Biochemist: A phenylalanine among aliphatic side chains marks this helical site on a YkyA family protein from Paenibacillus larvae.

The target sequence is: MEKWKGNIEQRKQLLDQKKTGITQAEERLKGIDSEIGKIKSGELKEKAVKMNQAYQDRIKTFGDLYGAYEKAFEQEEELVKSFEKVPTDLNEIKTKVTSYNDSYQKVNELKNKLNKETDQFNQAKDSLYQSAVKKG

The starting nanobody is: EVQLVESGGGLVQAGGSLRLSCVASGITIEDRVTAWYRQPPGNERDWVATILEFGIIEADSVKGRFTVSRDNAKNTLYLQMNSLEPEDTATYYCWDLTNYIWGQGTLVTVSS

In silico complex, binder last:
Amino acid sequence: MEKWKGNIEQRKQLLDQKKTGITQAEERLKGIDSEIGKIKSGELKEKAVKMNQAYQDRIKTFGDLYGAYEKAFEQEEELVKSFEKVPTDLNEIKTKVTSYNDSYQKVNELKNKLNKETDQFNQAKDSLYQSAVKKG
Amino acid sequence: EVQLVESGGGLVQAGGSLRLSCVASGITIEDRVTAWYRQPPGNERDWVATILEFGIIEADSVKGRFTVSRDNAKNTLYLQMNSLEPEDTATYYCWDLTNYIWGQGTLVTVSS
């Protein structure tokens, strides 16, 4: 019990740190449309737009993931609490396990989506860099 | 088909130790919600421990004496029981809470 309490608190803290980083990234993106608008090469400008869109998609997906984690932590805590009762109510546990599993399935789906969007961003960034060097 | 098979039960003197095994087939036990329960003679099933993806929780009655572990390569859940007492006498069951499958149980008898 004590190890689990430490573990979930650590996971909550790591998630909050990631949210802070995303908020800072959103601030740095202000004005990026204006900087893209200054690009004279049509090819470089198009690739910069694609890179910025991929980055925006990642930010949105992380927001969804943050919310899914908050729900999953709540369901995890409710399940753990149910085991403290004696005798154990097996029907109550069945319901809470289902809710726990569903919430972490959603977390895993969004993690996979975020990983894919990260790959798309890196590809768009590399594509822009290669075109800038080639034209340069 | 999902199947759980417990083993390792037997007769042991008070203060002794046993390690129970639960071998799963038809599922991968890694990252599954699984539990150990026990049923003392003439009594209802009691919760012993639950393994979640991110941690293990144990009943207060076995805290410090029982340890749960998992060997993913062998698809096996373990219950290490130390400092056994006569009140630990029970049939011990492995339970897959995700699929609601119980094992057949393994009997542990602790004599004074």

Structural biologist: That is target F83, which meets binder W47, T50, I57 and L97. Numbering is sequential along each chain, with no antibody scheme. Every structure and every gain or loss in binding here is computed, with no measurement to confirm it.

Biochemist: Call the best design so far the parent. Binder Y100, in CDR3, rests against target K94. After Y100D, how well does it bind?

Structural biologist: Probably far better, so this mutant becomes the parent. Aspartate keeps the contact and adds a salt bridge to K94, which likely explains the gain. Binder W95 also reaches that lysine.

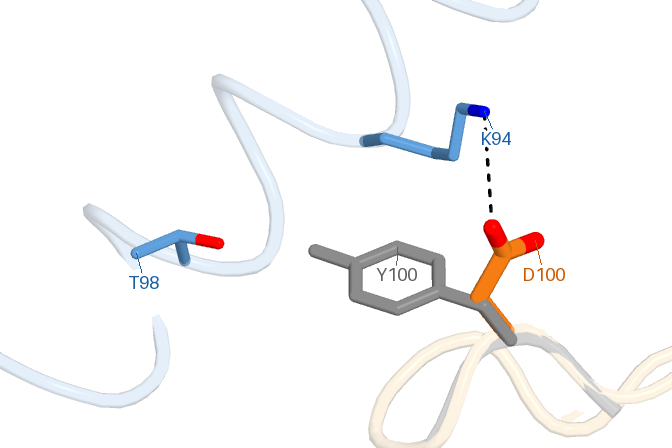
Y100D beside target K94 and T98, with the old side chain gray, the new one orange and target residues blue. Each close-up shows one of several predicted models, with close polar atoms joined by dashes; the discussion ignores those that don't recur across predictions.

Biochemist: In CDR2, E53 only grazes the target's own Y100. Does E53W reduce affinity?

Structural biologist: No, predicted affinity seems steady, and the parent stays. Tryptophan lies against target Y100 and Y104, with hydrogen bonds to Y100 and N101, yet these contacts bring no evident benefit.

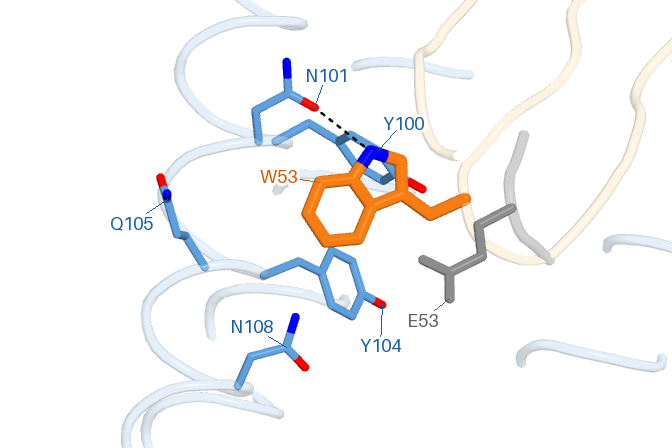
E53W with target Y100, N101 and Y104.

Biochemist: Binder D100 pairs with target K94. Does the D100E mutant bind less well than the parent?

Structural biologist: Yes, far less well in the prediction. The salt bridge survives, but the binder shifts, losing contacts with target L90 and Y100. Perhaps the longer acid pairs only at the expense of the surrounding fit.

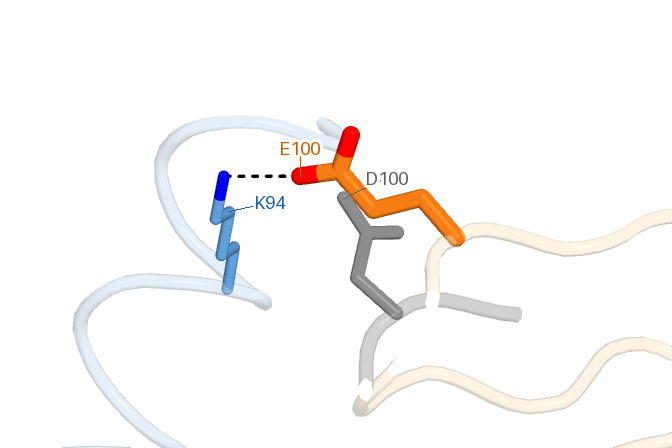
D100E with target K94.

Biochemist: I57, in CDR2, touches target M1, W4, V80 and F83. Is I57P predicted to be the better binder?

Structural biologist: No, comparable, so isoleucine stays. Proline retains W4 and V80, and new framework contacts in a shifted pose may offset those lost.

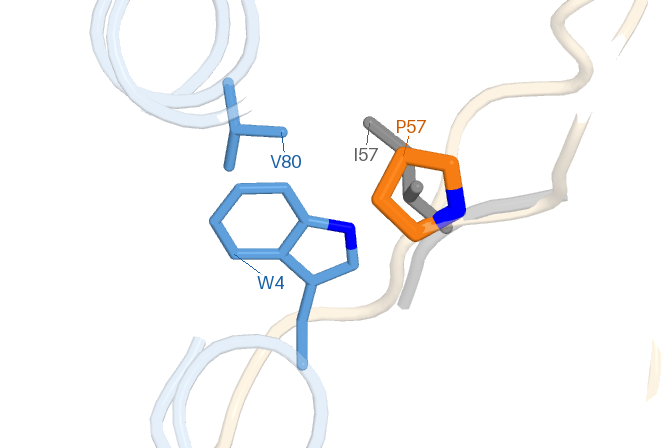
I57P with target W4 and V80, the old binder overlaid on the new pose.

Biochemist: T50, in CDR2, sits against target F83. How is binding after T50A?

Structural biologist: Probably much weaker. Alanine still touches F83, so the contacts don't explain the drop.

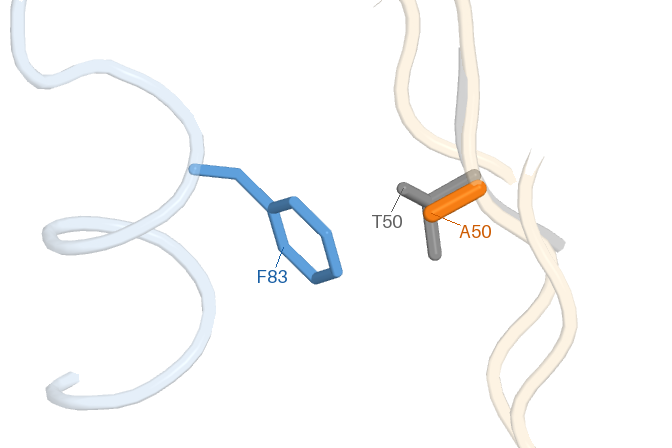
T50A with target F83.

Biochemist: F54, in CDR2, leans on target R11 and Y104. Does F54V lower affinity?

Structural biologist: Yes, computed affinity falls. The binder adopts a different pose, with valine against target Y100 and N101. Branching close to the backbone may suit this loop poorly.

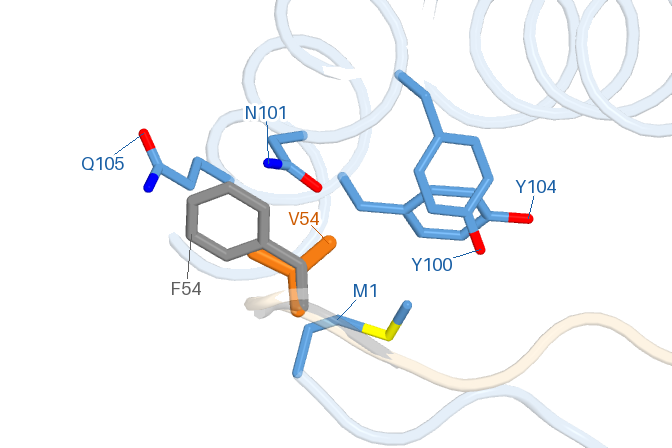
F54V with target Y100, N101 and Y104, the old binder overlaid on the new pose.

Biochemist: Take D31N and F54G together. D31, in CDR1, has no stable target contact, while F54 meets target R11 and Y104. Does this mutant bind less well?

Structural biologist: No, about as well in the model, and the parent stays. Binder N31 remains unengaged, and G54 only brushes the target. A new backbone hydrogen bond between binder I56 and target M1 may help compensate for the missing ring.

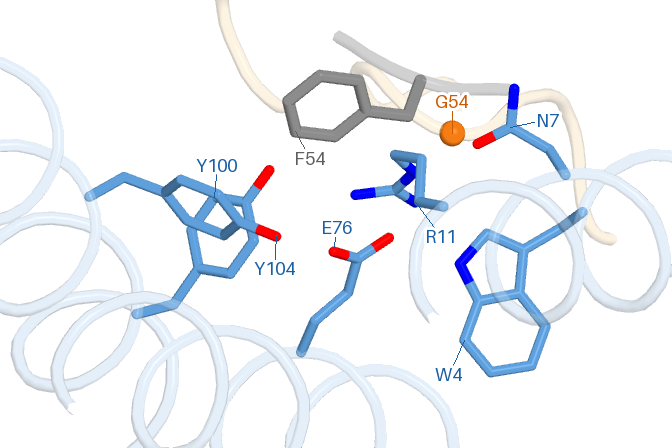
F54G with target W4, N7, R11 and E76.

Biochemist: Is F54H, at that same contact with target R11 and Y104, predicted to bind better?

Structural biologist: No, about the same, so F54 remains. Histidine keeps only R11, suggesting that this position can do without Y104.

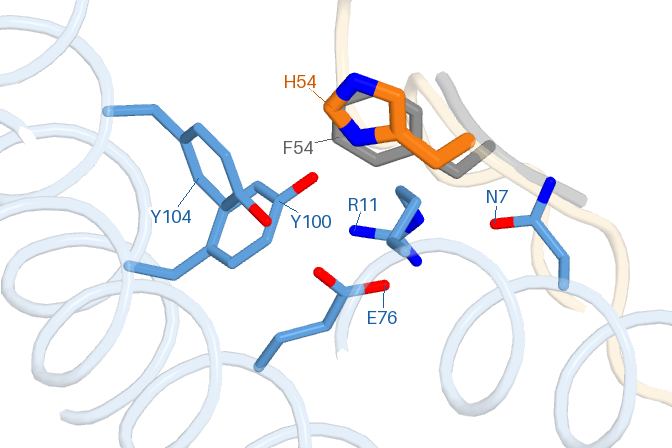
F54H with target R11 and Y104.

Biochemist: Back at binder T50, against target F83, how well does T50Y bind?

Structural biologist: Probably far less well. Tyrosine reaches target F83 and I93, but binder L97 loses F83 and binder W47 loses target E84. The large ring may crowd its neighbors.

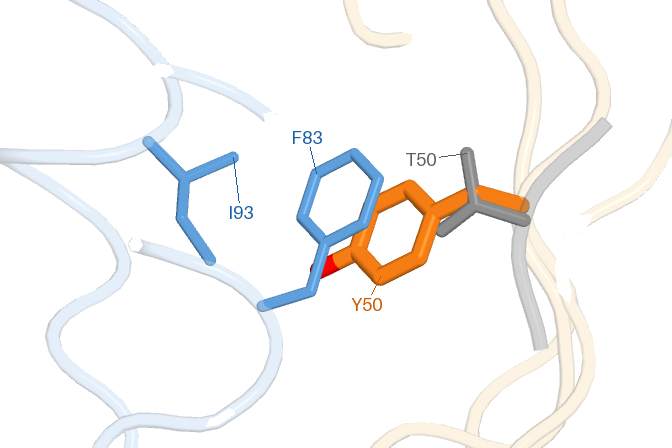
T50Y with target F83 and I93.

Biochemist: Does T50I, closer in shape to the threonine touching target F83, reduce affinity?

Structural biologist: Yes, predicted affinity drops sharply. Isoleucine touches F83, while binder I57 loses it. Since smaller and larger replacements both suffer, threonine's combination of compact shape and hydroxyl may matter.

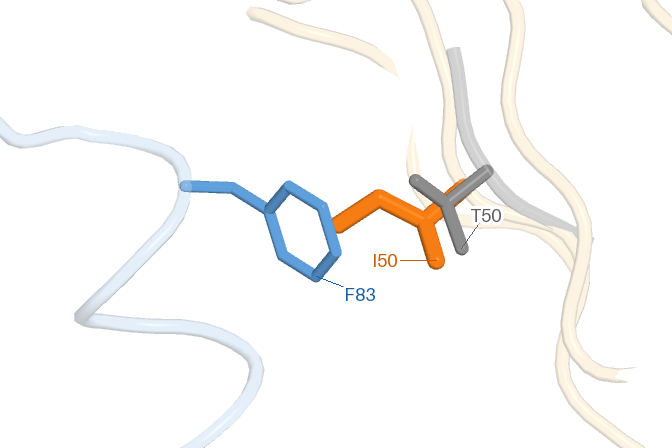
T50I with target F83.

Biochemist: G55, in CDR2, makes no lasting target contact. Does G55L bind less well than the parent?

Structural biologist: No, it is predicted to bind better and becomes the parent. Leucine settles against target W4, N7, I8 and E76, probably burying nonpolar surface that glycine leaves open.

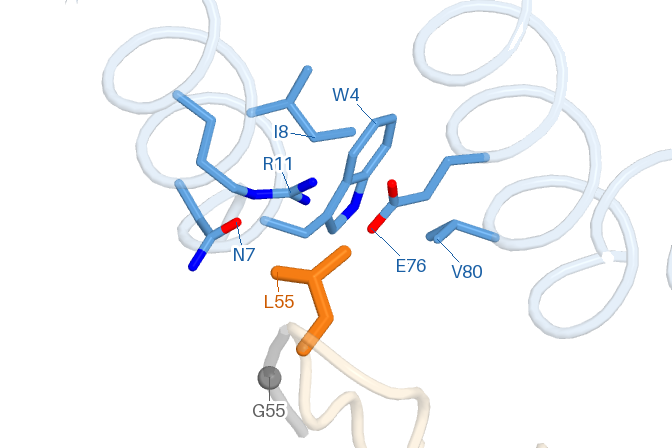
G55L with target W4, N7, I8 and E76.

Biochemist: A35, in CDR1, grazes target F83, and L52, in CDR2, lies against target L79 and Y100. Is A35S with L52Y predicted to be better?

Structural biologist: No, far worse. The binder docks differently, with tyrosine at target K94 and V97 and serine still skimming F83. This pair alone cannot show which change is responsible.

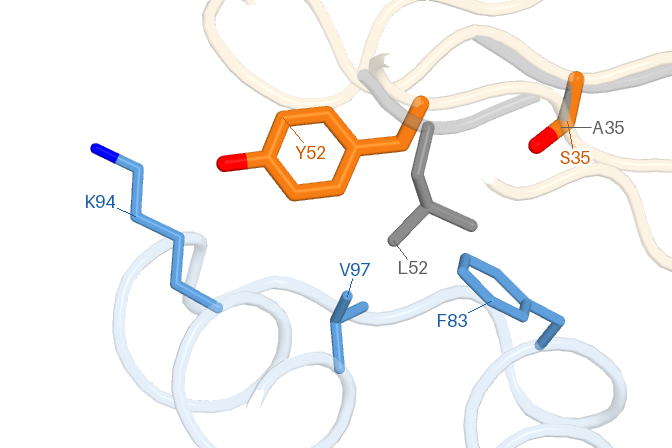
L52Y and A35S with target F83, K94 and V97, the old binder overlaid on the new pose.

Biochemist: Binder L55 covers target W4, N7, I8 and E76. How is binding after L55Y?

Structural biologist: Probably about as good, and leucine stays. Tyrosine trades target I8 for V80 and hydrogen-bonds to E76. Either bulky side chain seems able to cover this patch.

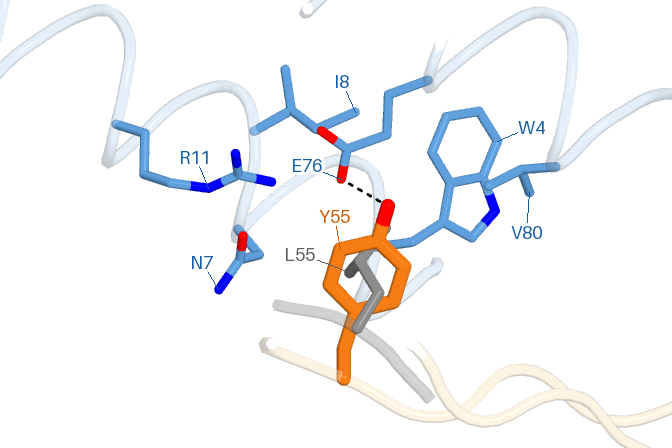
L55Y with target W4, N7, I8, E76 and V80.

Biochemist: Binder I57 now contacts target W4, V80 and F83. Does I57R cost affinity?

Structural biologist: Yes, modelled affinity decreases. In a shifted pose, arginine forms a salt bridge with target E76 but approaches the positive R11. Repulsion and lost hydrophobic contact may outweigh the bridge.

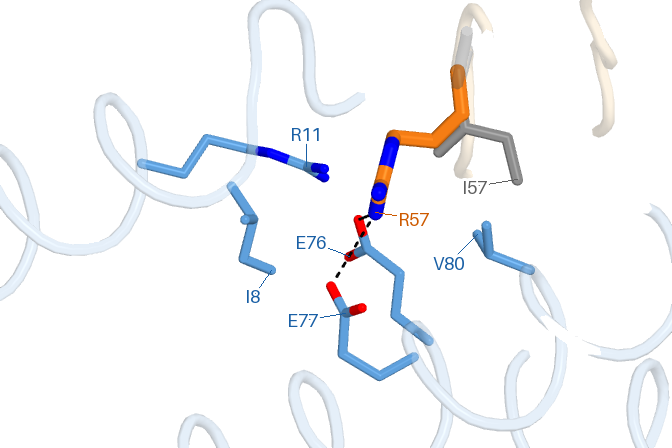
I57R with target R11, E76 and V80, the old binder overlaid on the new pose.

Biochemist: Does L52Y alone, replacing the leucine against target L79 and Y100, bind less well?

Structural biologist: Yes, it is expected to bind far less well. The pose again differs, and tyrosine scarcely reaches target V97. This change is damaging even without A35S, perhaps because the ring cannot fit where leucine sits.

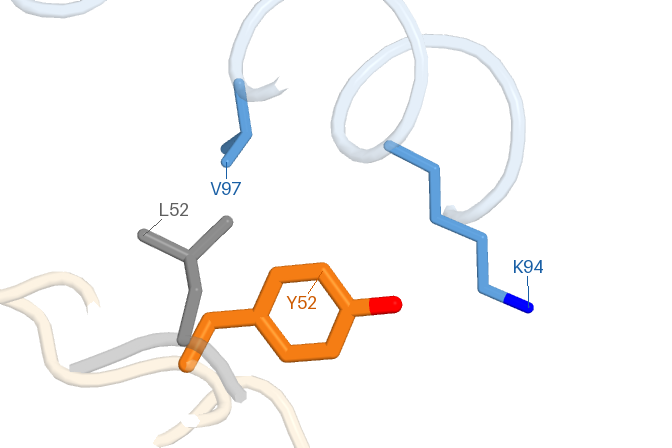
L52Y with target K94 and V97, the old binder overlaid on the new pose.

Biochemist: In CDR2, E53 skims target Y100 and I56 has no consistent contact. Is E53R with I56T predicted to be the better binder?

Structural biologist: Yes, better, and both changes enter the parent. Arginine lies along target Y100 and Y104, with a backbone hydrogen bond to Y100 and another hydrogen bond to N101. Threonine just brushes target K3. Neither change is isolated, and E53W makes similar contacts without a gain, so those contacts alone don't explain it.

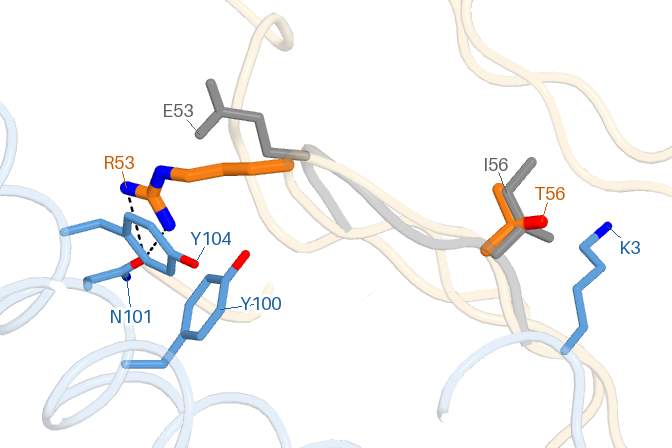
E53R and I56T with target K3, Y100, N101 and Y104.

Biochemist: Binder R53 engages target Y100, N101 and Y104, while binder L55 covers target W4, N7 and I8. After R53P with L55G, how well does it bind?

Structural biologist: Probably less well, so the parent stands. Proline only grazes target Y100, and glycine hardly touches the target's first few residues. Lost packing and hydrogen bonds are the likely cost, though each change's share is unclear.

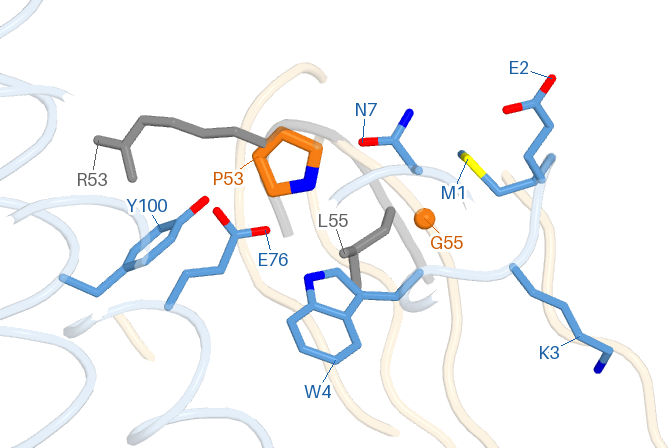
R53P and L55G with target W4, N7 and Y100.

Biochemist: Which design comes out best overall?

Structural biologist: The one carrying E53R, G55L, I56T and Y100D. It is predicted to bind far better than the start, with a confidently modelled interface.

Its sequence is: EVQLVESGGGLVQAGGSLRLSCVASGITIEDRVTAWYRQPPGNERDWVATILRFLTIEADSVKGRFTVSRDNAKNTLYLQMNSLEPEDTATYYCWDLTNDIWGQGTLVTVSS

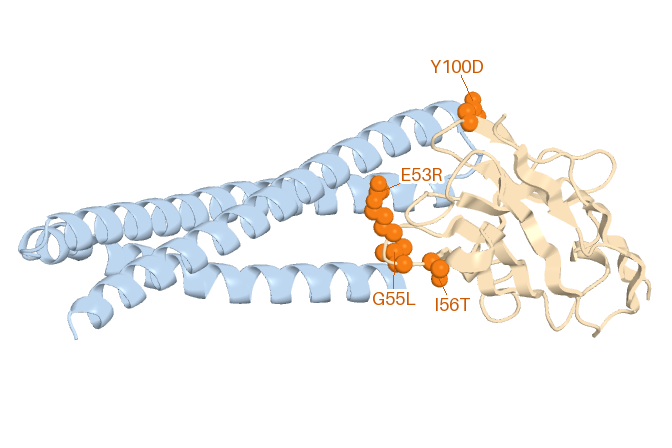
The final complex, with the target pale blue, the binder pale orange and side chains that differ from the start as orange spheres.

Biochemist: So what does this target want from a binder?

Structural biologist: The predictions favor a largely hydrophobic center, with binder Y37, W47, T50, I57 and L97 around target F83, and binder W95 against target L90 and I93. Beside it, they favor a short acid, aspartate, at binder position 100 to pair with target K94.

In CDR2, they favor threonine at 50, leucine at 52 against target L79 and Y100, and a bulky residue such as leucine or tyrosine at 55 over target W4. Arginine at 53 and threonine at 56 are supported as a pair. Position 54 accepts phenylalanine or histidine, and 57 isoleucine or proline.

They argue against alanine, isoleucine or tyrosine at binder position 50, tyrosine at 52, valine at 54, arginine at 57 and glutamate at 100. Even a salt bridge appears to help only when the surrounding fit is preserved.